Client: The target is the thioredoxin domain of peroxiredoxin from Aquifex aeolicus.

Target sequence: PRLGEPAPAFEAQTTFGPVKFPDDFKGQWVVLFSHPADFTPVCTTEFVAFAKNYEEFKKRNVQLIGLSVDSNFSHIAWVMNIKEKFGIEIPFPIIADHNMEVAKKYGMIHPAQSTTFTVRALFVIDDKGILRAMIYYPLTTGRNIREVIRLVDALQT

Starting binder sequence: SPLTEEEREDIEEQLRYMIKAYEMYMDMREEYRRLVRRHHDPEYARILARVEANIPEAEREIARYRRMLANQ

A model of the two together, with the target as the first chain:
Amino acid sequence: PRLGEPAPAFEAQTTFGPVKFPDDFKGQWVVLFSHPADFTPVCTTEFVAFAKNYEEFKKRNVQLIGLSVDSNFSHIAWVMNIKEKFGIEIPFPIIADHNMEVAKKYGMIHPAQSTTFTVRALFVIDDKGILRAMIYYPLTTGRNIREVIRLVDALQT
Amino acid sequence: SPLTEEEREDIEEQLRYMIKAYEMYMDMREEYRRLVRRHHDPEYARILARVEANIPEAEREIARYRRMLANQ
Repeated sequence: PRLGEPAPAFEAQTTFGPVKFPDDFKGQWVVLFSHPADFTPVCTTEFVAFAKNYEEFKKRNVQLIGLSVDSNFSHIAWVMNIKEKFGIEIPFPIIADHNMEVAKKYGMIHPAQSTTFTVRALFVIDDKGILRAMIYYPLTTGRNIREVIRLVDALQT
Repeated sequence: SPLTEEEREDIEEQLRYMIKAYEMYMDMREEYRRLVRRHHDPEYARILARVEANIPEAEREIARYRRMLANQ
């Protein structure tokens, strides 16, 4: 996808049930972000950070949506173990993109990094469904939540 | 260079989270070893394999954060 164009539409299964993007999120900003794999240490601490900062996203009318190629079974097991161990609920849906359909539409598969896992991609999509920012990180580098919030603030100005 | 107070607090928080993740993997390893023995669903085996691979990665990350804090 390209900045300033409509973000690619999709239908997907998530930990919160099926979603239709952008239809189910009209009037909200969306931060769609991919992670390489459930349960891995960097991904786990990132999800904890997103969850702990969820109110900051809500204040800004932003819906978080996670994604990986893992099954919904894996996502649910991961979320439940995070709740059990960290005492933190993950308050946003995670797409089970097992067939890589959404990942390919958004260019989340970078073969030099992995042919079977997404990179750490993040897309900021405004309340009209327009793609406003894209960030790609390699599998090994976690994202800074303060920078994501700063980026949203800058784009909403 | 010495860490600022804010930088040190950020690293300490990340270390606390990584220790909790490590503890989660240790608990999950024991639980999923039992589930794999009692059930034939390949999802349990896939999760166990990933959890077992994650343990040394978490150990390396914990060591890294501890070194960053010690080098002030």

All structures and binding effects discussed here are computed, not measured. What does Y17→R in the binder's first helix do?

Consultant: It is predicted to weaken binding, so the starting design stays. Y17 lies against the target's T45, V48, K52 and F86 and hydrogen-bonds to K52. With arginine, the binder has no reliable placement. A positive charge beside the target's lysine is a plausible cause.

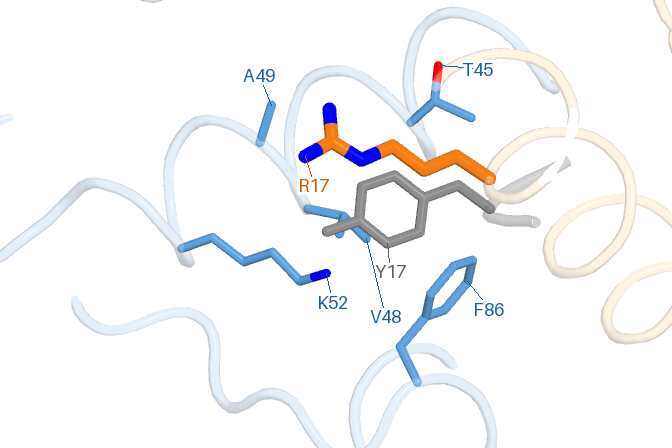
Y17→R near target T45, V48, K52 and F86, with the old side chain gray, the new one orange and target residues blue. Here and below, any dashes link polar atoms that lie close in one sampled model; the text goes by what most predictions agree on, which may be fewer bonds.

Client: What about Y32→E, further along that helix?

Consultant: Predicted binding is reduced, and the mutation is dropped. Y32 only grazes the target's A77 and N81, yet the mutant's binding mode is uncertain. Such faint contacts do not explain the loss.

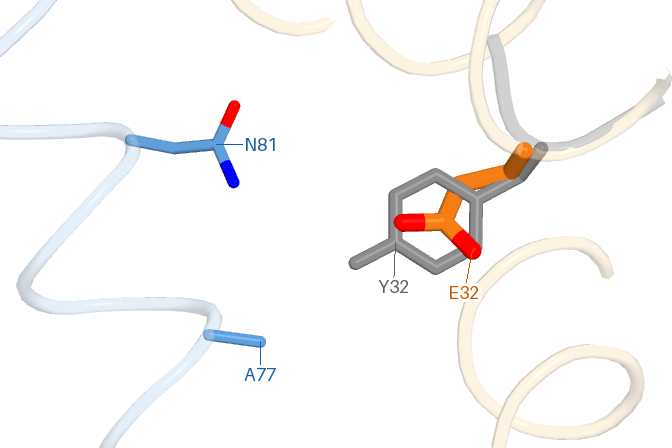
Y32→E beside target A77 and N81.

Client: And M18→Q?

Consultant: This is expected to hurt, so M18 stays. The methionine rests on the target's P41, and with glutamine no convincing complex emerges. A polar amide probably makes a poorer cover for the nonpolar proline ring.

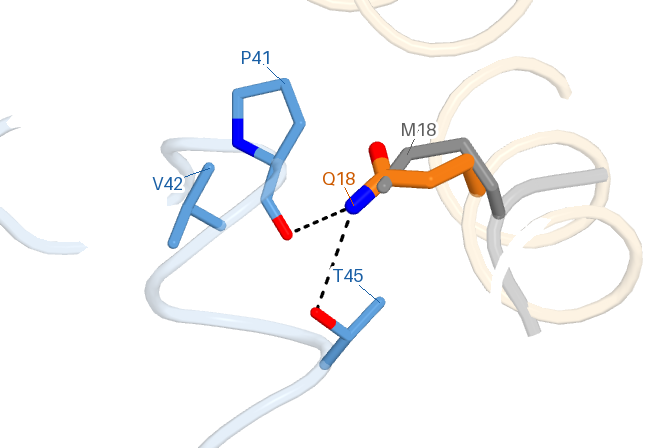
M18→Q with target P41, V42 and T45.

Client: How does K20→L fare?

Consultant: Predicted binding is improved, and this mutant becomes the best design so far. Both side chains touch the target's F86. Leucine likely suits that aromatic ring better, and it removes a positive charge near the target's K85.

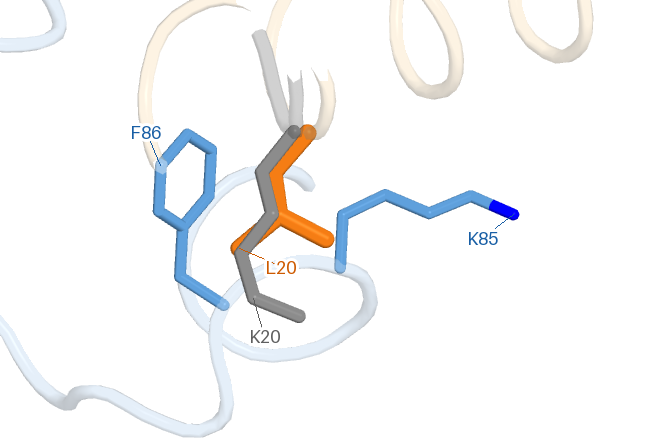
K20→L beside target K85 and F86.

Client: What does adding A21→T do?

Consultant: It is predicted to strengthen binding greatly, and is carried forward. Alanine hardly reaches the target's T44 and F86, whereas threonine sits against T44. The second helix also shifts its contacts: binder V51 meets target F39, while binder R50 and N54 lose contacts with it. The gain may reflect this resettling more than threonine's own contact.

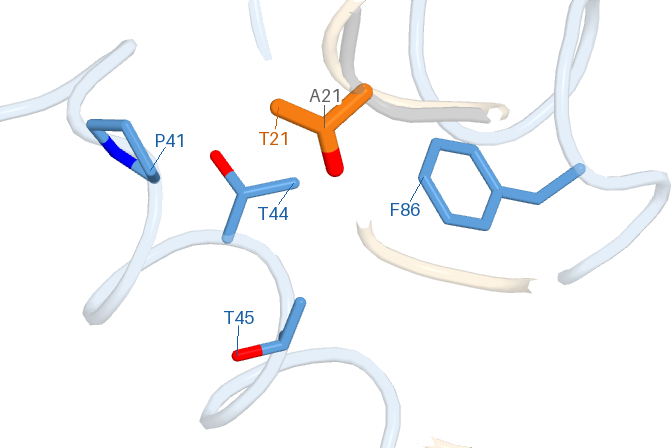
A21→T among target P41, T44, T45 and F86.

Client: What happens with Y17→I + E43→L + R50→Y + E57→W?

Consultant: Together they are predicted to destabilize the complex severely, and none is kept. The mutant cannot be placed with any certainty. It gives up side chains that hydrogen-bond to the target's K52, S71 and D38 backbone, plus R50's salt bridge to target D70, and puts a bulky ring where E57 meets target P41. No single mutation can be blamed.

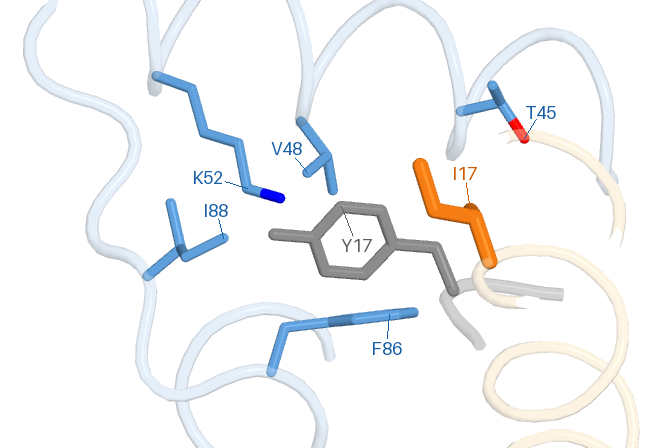
Y17→I with target T45, V48, K52, F86 and I88.

Client: And Y25→F + E43→R?

Consultant: The pair is predicted to improve binding and joins the best design so far. F25 loses tyrosine's hydrogen bond to the target's F39 backbone but nestles against F39, T40 and P41. In the second helix, R43 keeps contact with target F73 without the old hydrogen bond to S71. Nonpolar fit may matter more here than those bonds, though the two mutations' shares are unknown.

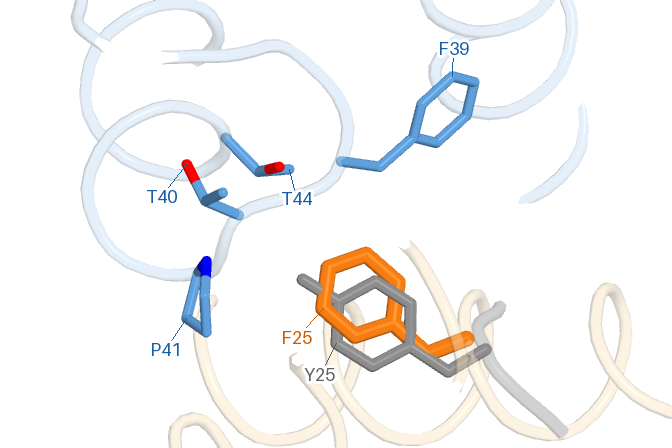
Y25→F against target F39, T40, P41 and T44.

Client: What about E6→R + E61→Y, near opposite ends of the binder?

Consultant: Predicted binding is essentially unchanged, so neither is adopted. Position 6 trades a salt bridge with the target's R146 for a like-charge encounter, while Y61 makes fuller contact with target V42 than glutamate does. The effects may cancel, or both may be small.

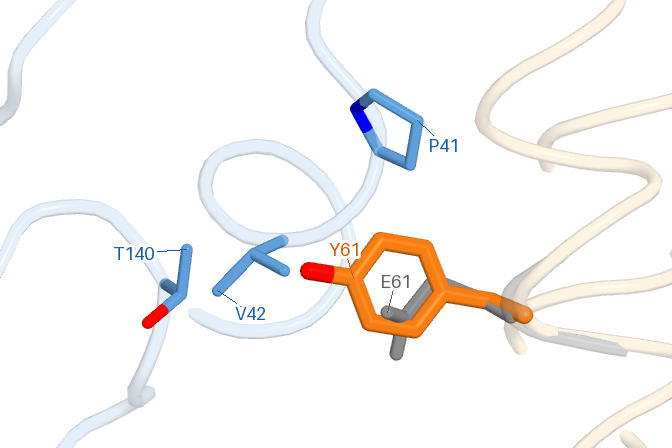
E61→Y near target P41, V42 and T140.

Client: How about Q14→E + Y17→D + H40→G + E61→Y?

Consultant: This set is predicted to stabilize the complex, giving a new best design so far. E14 hydrogen-bonds to the target's T45, which glutamine only brushes. D17 loses tyrosine's contact with target V48 but forms a salt bridge with K52, and Y61 covers target P41 and V42. Loop position 40 of the binder has no lasting target contact either way. An acid facing K52 fits arginine's poor result at 17, but the credit belongs to the group.

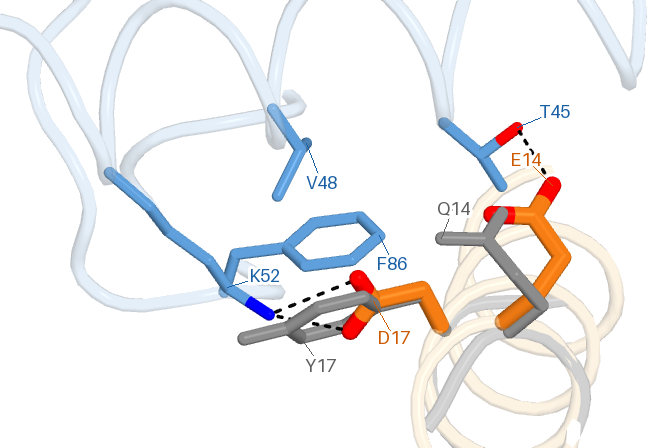
Y17→D and Q14→E with target T45, V48, K52 and F86.

Client: What does M24→I do in the first helix?

Consultant: It is predicted to impair binding sharply, and is discarded. Methionine reaches the target's N81, I82 and K85. Isoleucine touches K85 and F86 instead, and binder E13 loses its salt bridge to target K52. A shorter, branched chain apparently cannot reach the same recess.

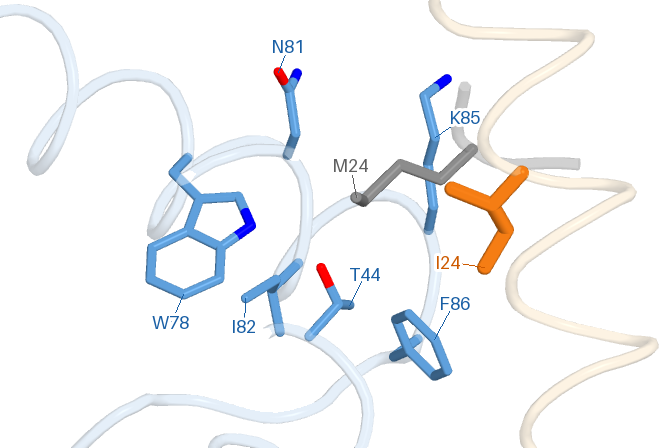
M24→I among target N81, I82, K85 and F86.

Client: And M24→D?

Consultant: Predicted binding is greatly reduced, so methionine stays. Aspartate hydrogen-bonds to the target's N81 and touches K85, but misses I82. Both replacements lose that contact, suggesting the site needs a long, flexible, nonpolar side chain.

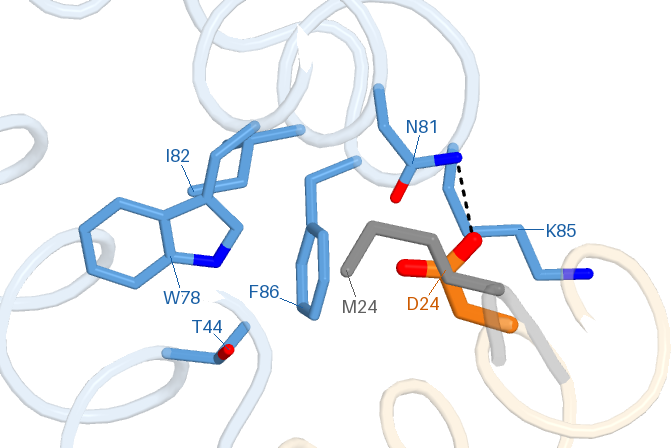
M24→D among target N81, I82, K85 and F86.

Client: What comes of E13→I + L20→V?

Consultant: Predicted binding stays about level, and the pair is not kept. Valine preserves leucine's contacts with the target's K85 and F86. I13 gives up the salt bridge to target K52, perhaps tolerably because binder D17 still pairs with that lysine.

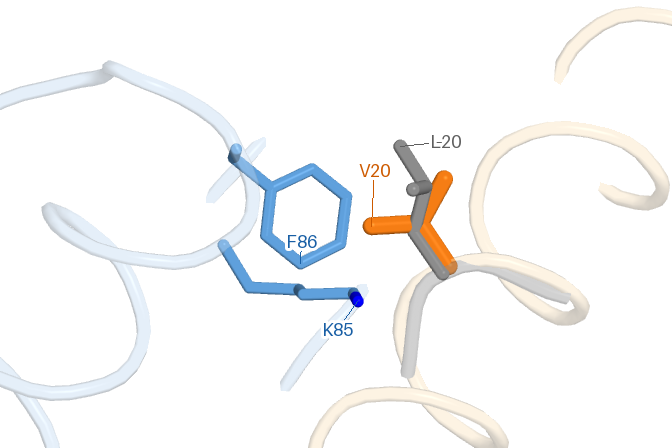
L20→V beside target K85 and F86.

Client: And the charge reversal E23→K?

Consultant: It leaves predicted binding about the same, so E23 remains. The salt bridge to the target's K85 disappears, and K23 finds no regular partner. Binder D27 gains contact with K85 and may compensate.

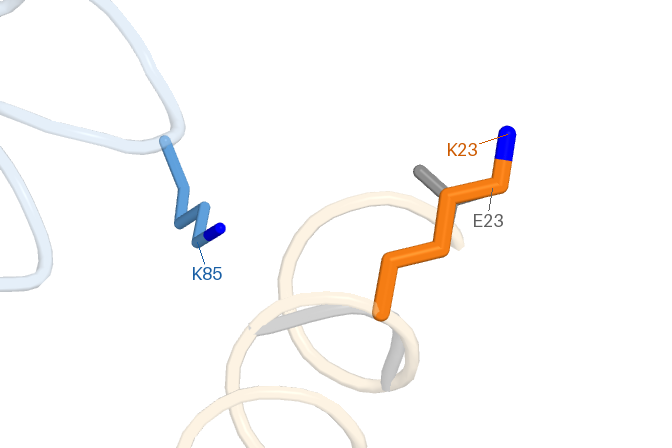
E23→K near target K85.

Client: What if Y61→E restores the starting residue?

Consultant: No real change in binding is predicted, and Y61 is retained. Glutamate still meets the target's V42, though it loses P41. This suggests tyrosine contributes little to the gain from the group it arrived with.

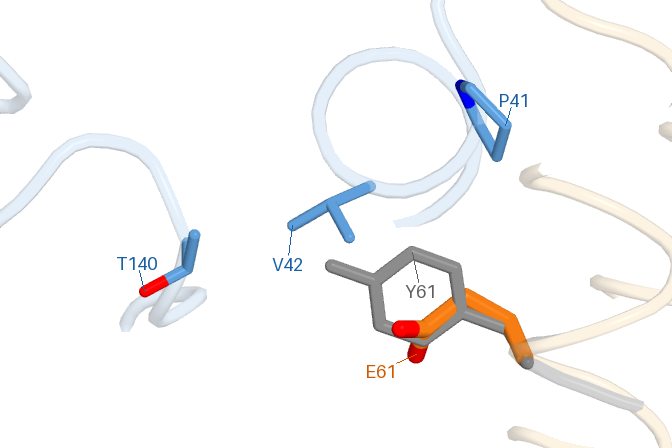
Y61→E near target P41, V42 and T140.

Client: And the reversion T21→A?

Consultant: Predicted binding is effectively unchanged, and T21 stays. Alanine now contacts the target's T44 just as threonine does. Threonine's large earlier benefit seems to depend on the surrounding residues, several of which have since changed.

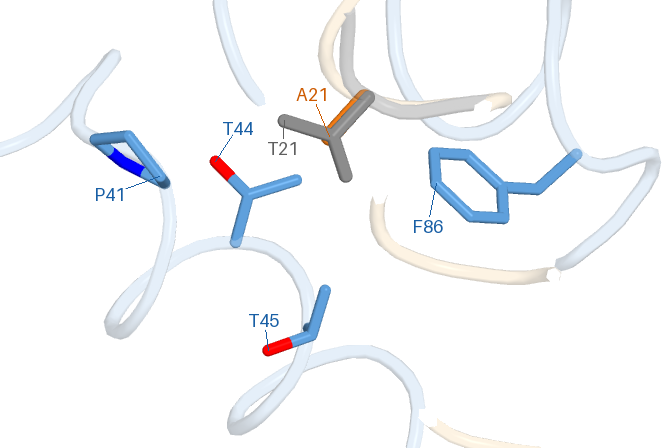
T21→A among target P41, T44, T45 and F86.

Client: What about I11→V + M28→A + R50→Q + E57→V?

Consultant: The combination is predicted to be roughly neutral and is not taken up. Q50 loses the salt bridge to the target's D70 but keeps the hydrogen bond to the D38 backbone and the contact with F39. A28 loses target F39 and scarcely reaches N81, V57 still meets target P41, and position 11 stays off the interface. The D70 bridge looks dispensable in this setting.

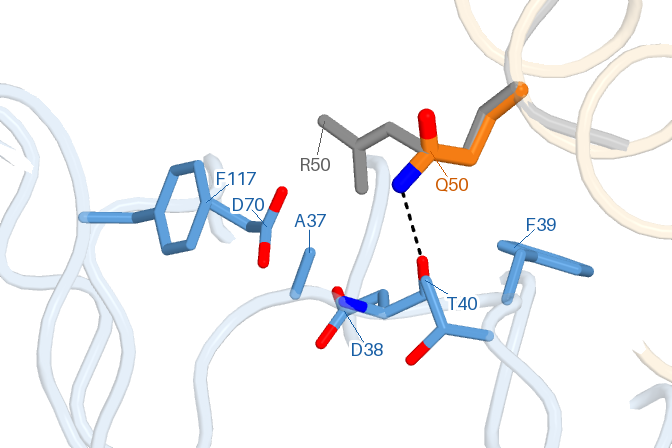
R50→Q with target D38, F39, T40 and D70.

Client: How does I47→Y + N54→F in the second helix fare?

Consultant: It is expected to hurt badly, and is set aside. I47 touches the target's F39 and F73, whereas tyrosine leaves F39 and hydrogen-bonds to the S74 backbone. F54 keeps asparagine's contacts with target T40 and P41. Binder Y44 and V51 lose their hold on target F73 and F39, respectively, so the added bulk may displace the helix, though either ring could be responsible.

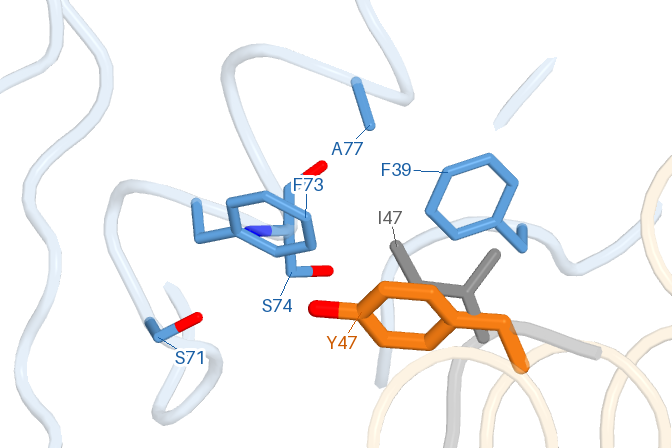
I47→Y near target F39, F73 and S74.

Client: And L20→W + M24→S + F25→L + A58→V?

Consultant: These are predicted to weaken binding drastically, and none is carried forward. No dependable bound arrangement remains. They alter the side chains against the target's K85 and F86, its I82, and its F39 to P41 stretch all at once. Shortening M24 is a suspect given the other results there, but is not isolated.

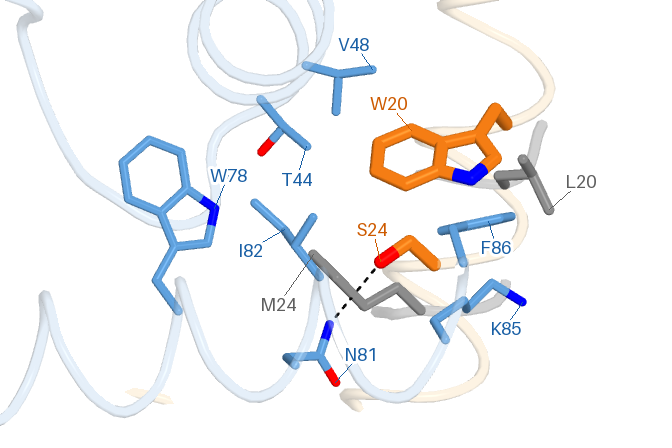
M24→S and L20→W with target N81, I82, K85 and F86.

Client: Which design is best overall?

Consultant: The one carrying Q14→E + Y17→D + K20→L + A21→T + Y25→F + H40→G + E43→R + E61→Y. Its predicted binding is far better than the starting design's, and its interface is modelled with confidence.

Its sequence is: SPLTEEEREDIEEELRDMILTYEMFMDMREEYRRLVRRHGDPRYARILARVEANIPEAERYIARYRRMLANQ

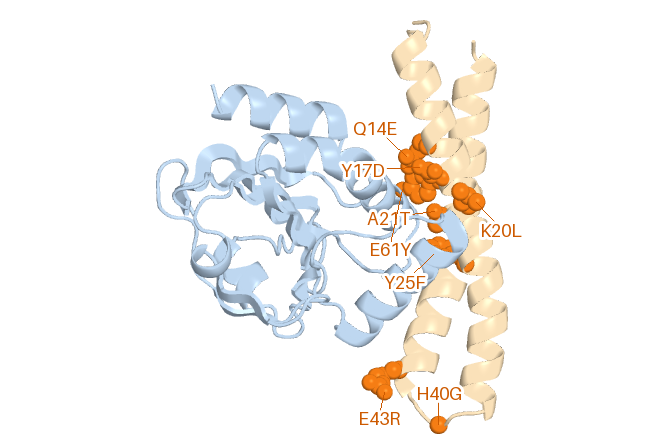
The whole final complex, with the target pale blue, the binder pale orange and side chains that differ from the start as orange spheres.

Client: What does this target want from a binder?

Consultant: The predictions favor well-fitted nonpolar contacts. The clearest need is a long, flexible side chain like binder M24 reaching target N81, I82 and K85. Binder M18 and F25 cover the target's F39 to P41 stretch, I47 spans target F39 and F73, and leucine or valine at binder position 20 suits target F86. A small residue at 21 fits against target T44.

Around this core, the favored design has acids at binder positions 14 and 17, facing target T45 and K52. The salt bridges from binder E6, E13, E23 and R50 appear individually expendable, and position 61 accepts tyrosine or glutamate.

The predictions argue against arginine at binder position 17, glutamine at 18, glutamate at 32, short or branched replacements at 24, and bulky aromatics at 47 and 54 together.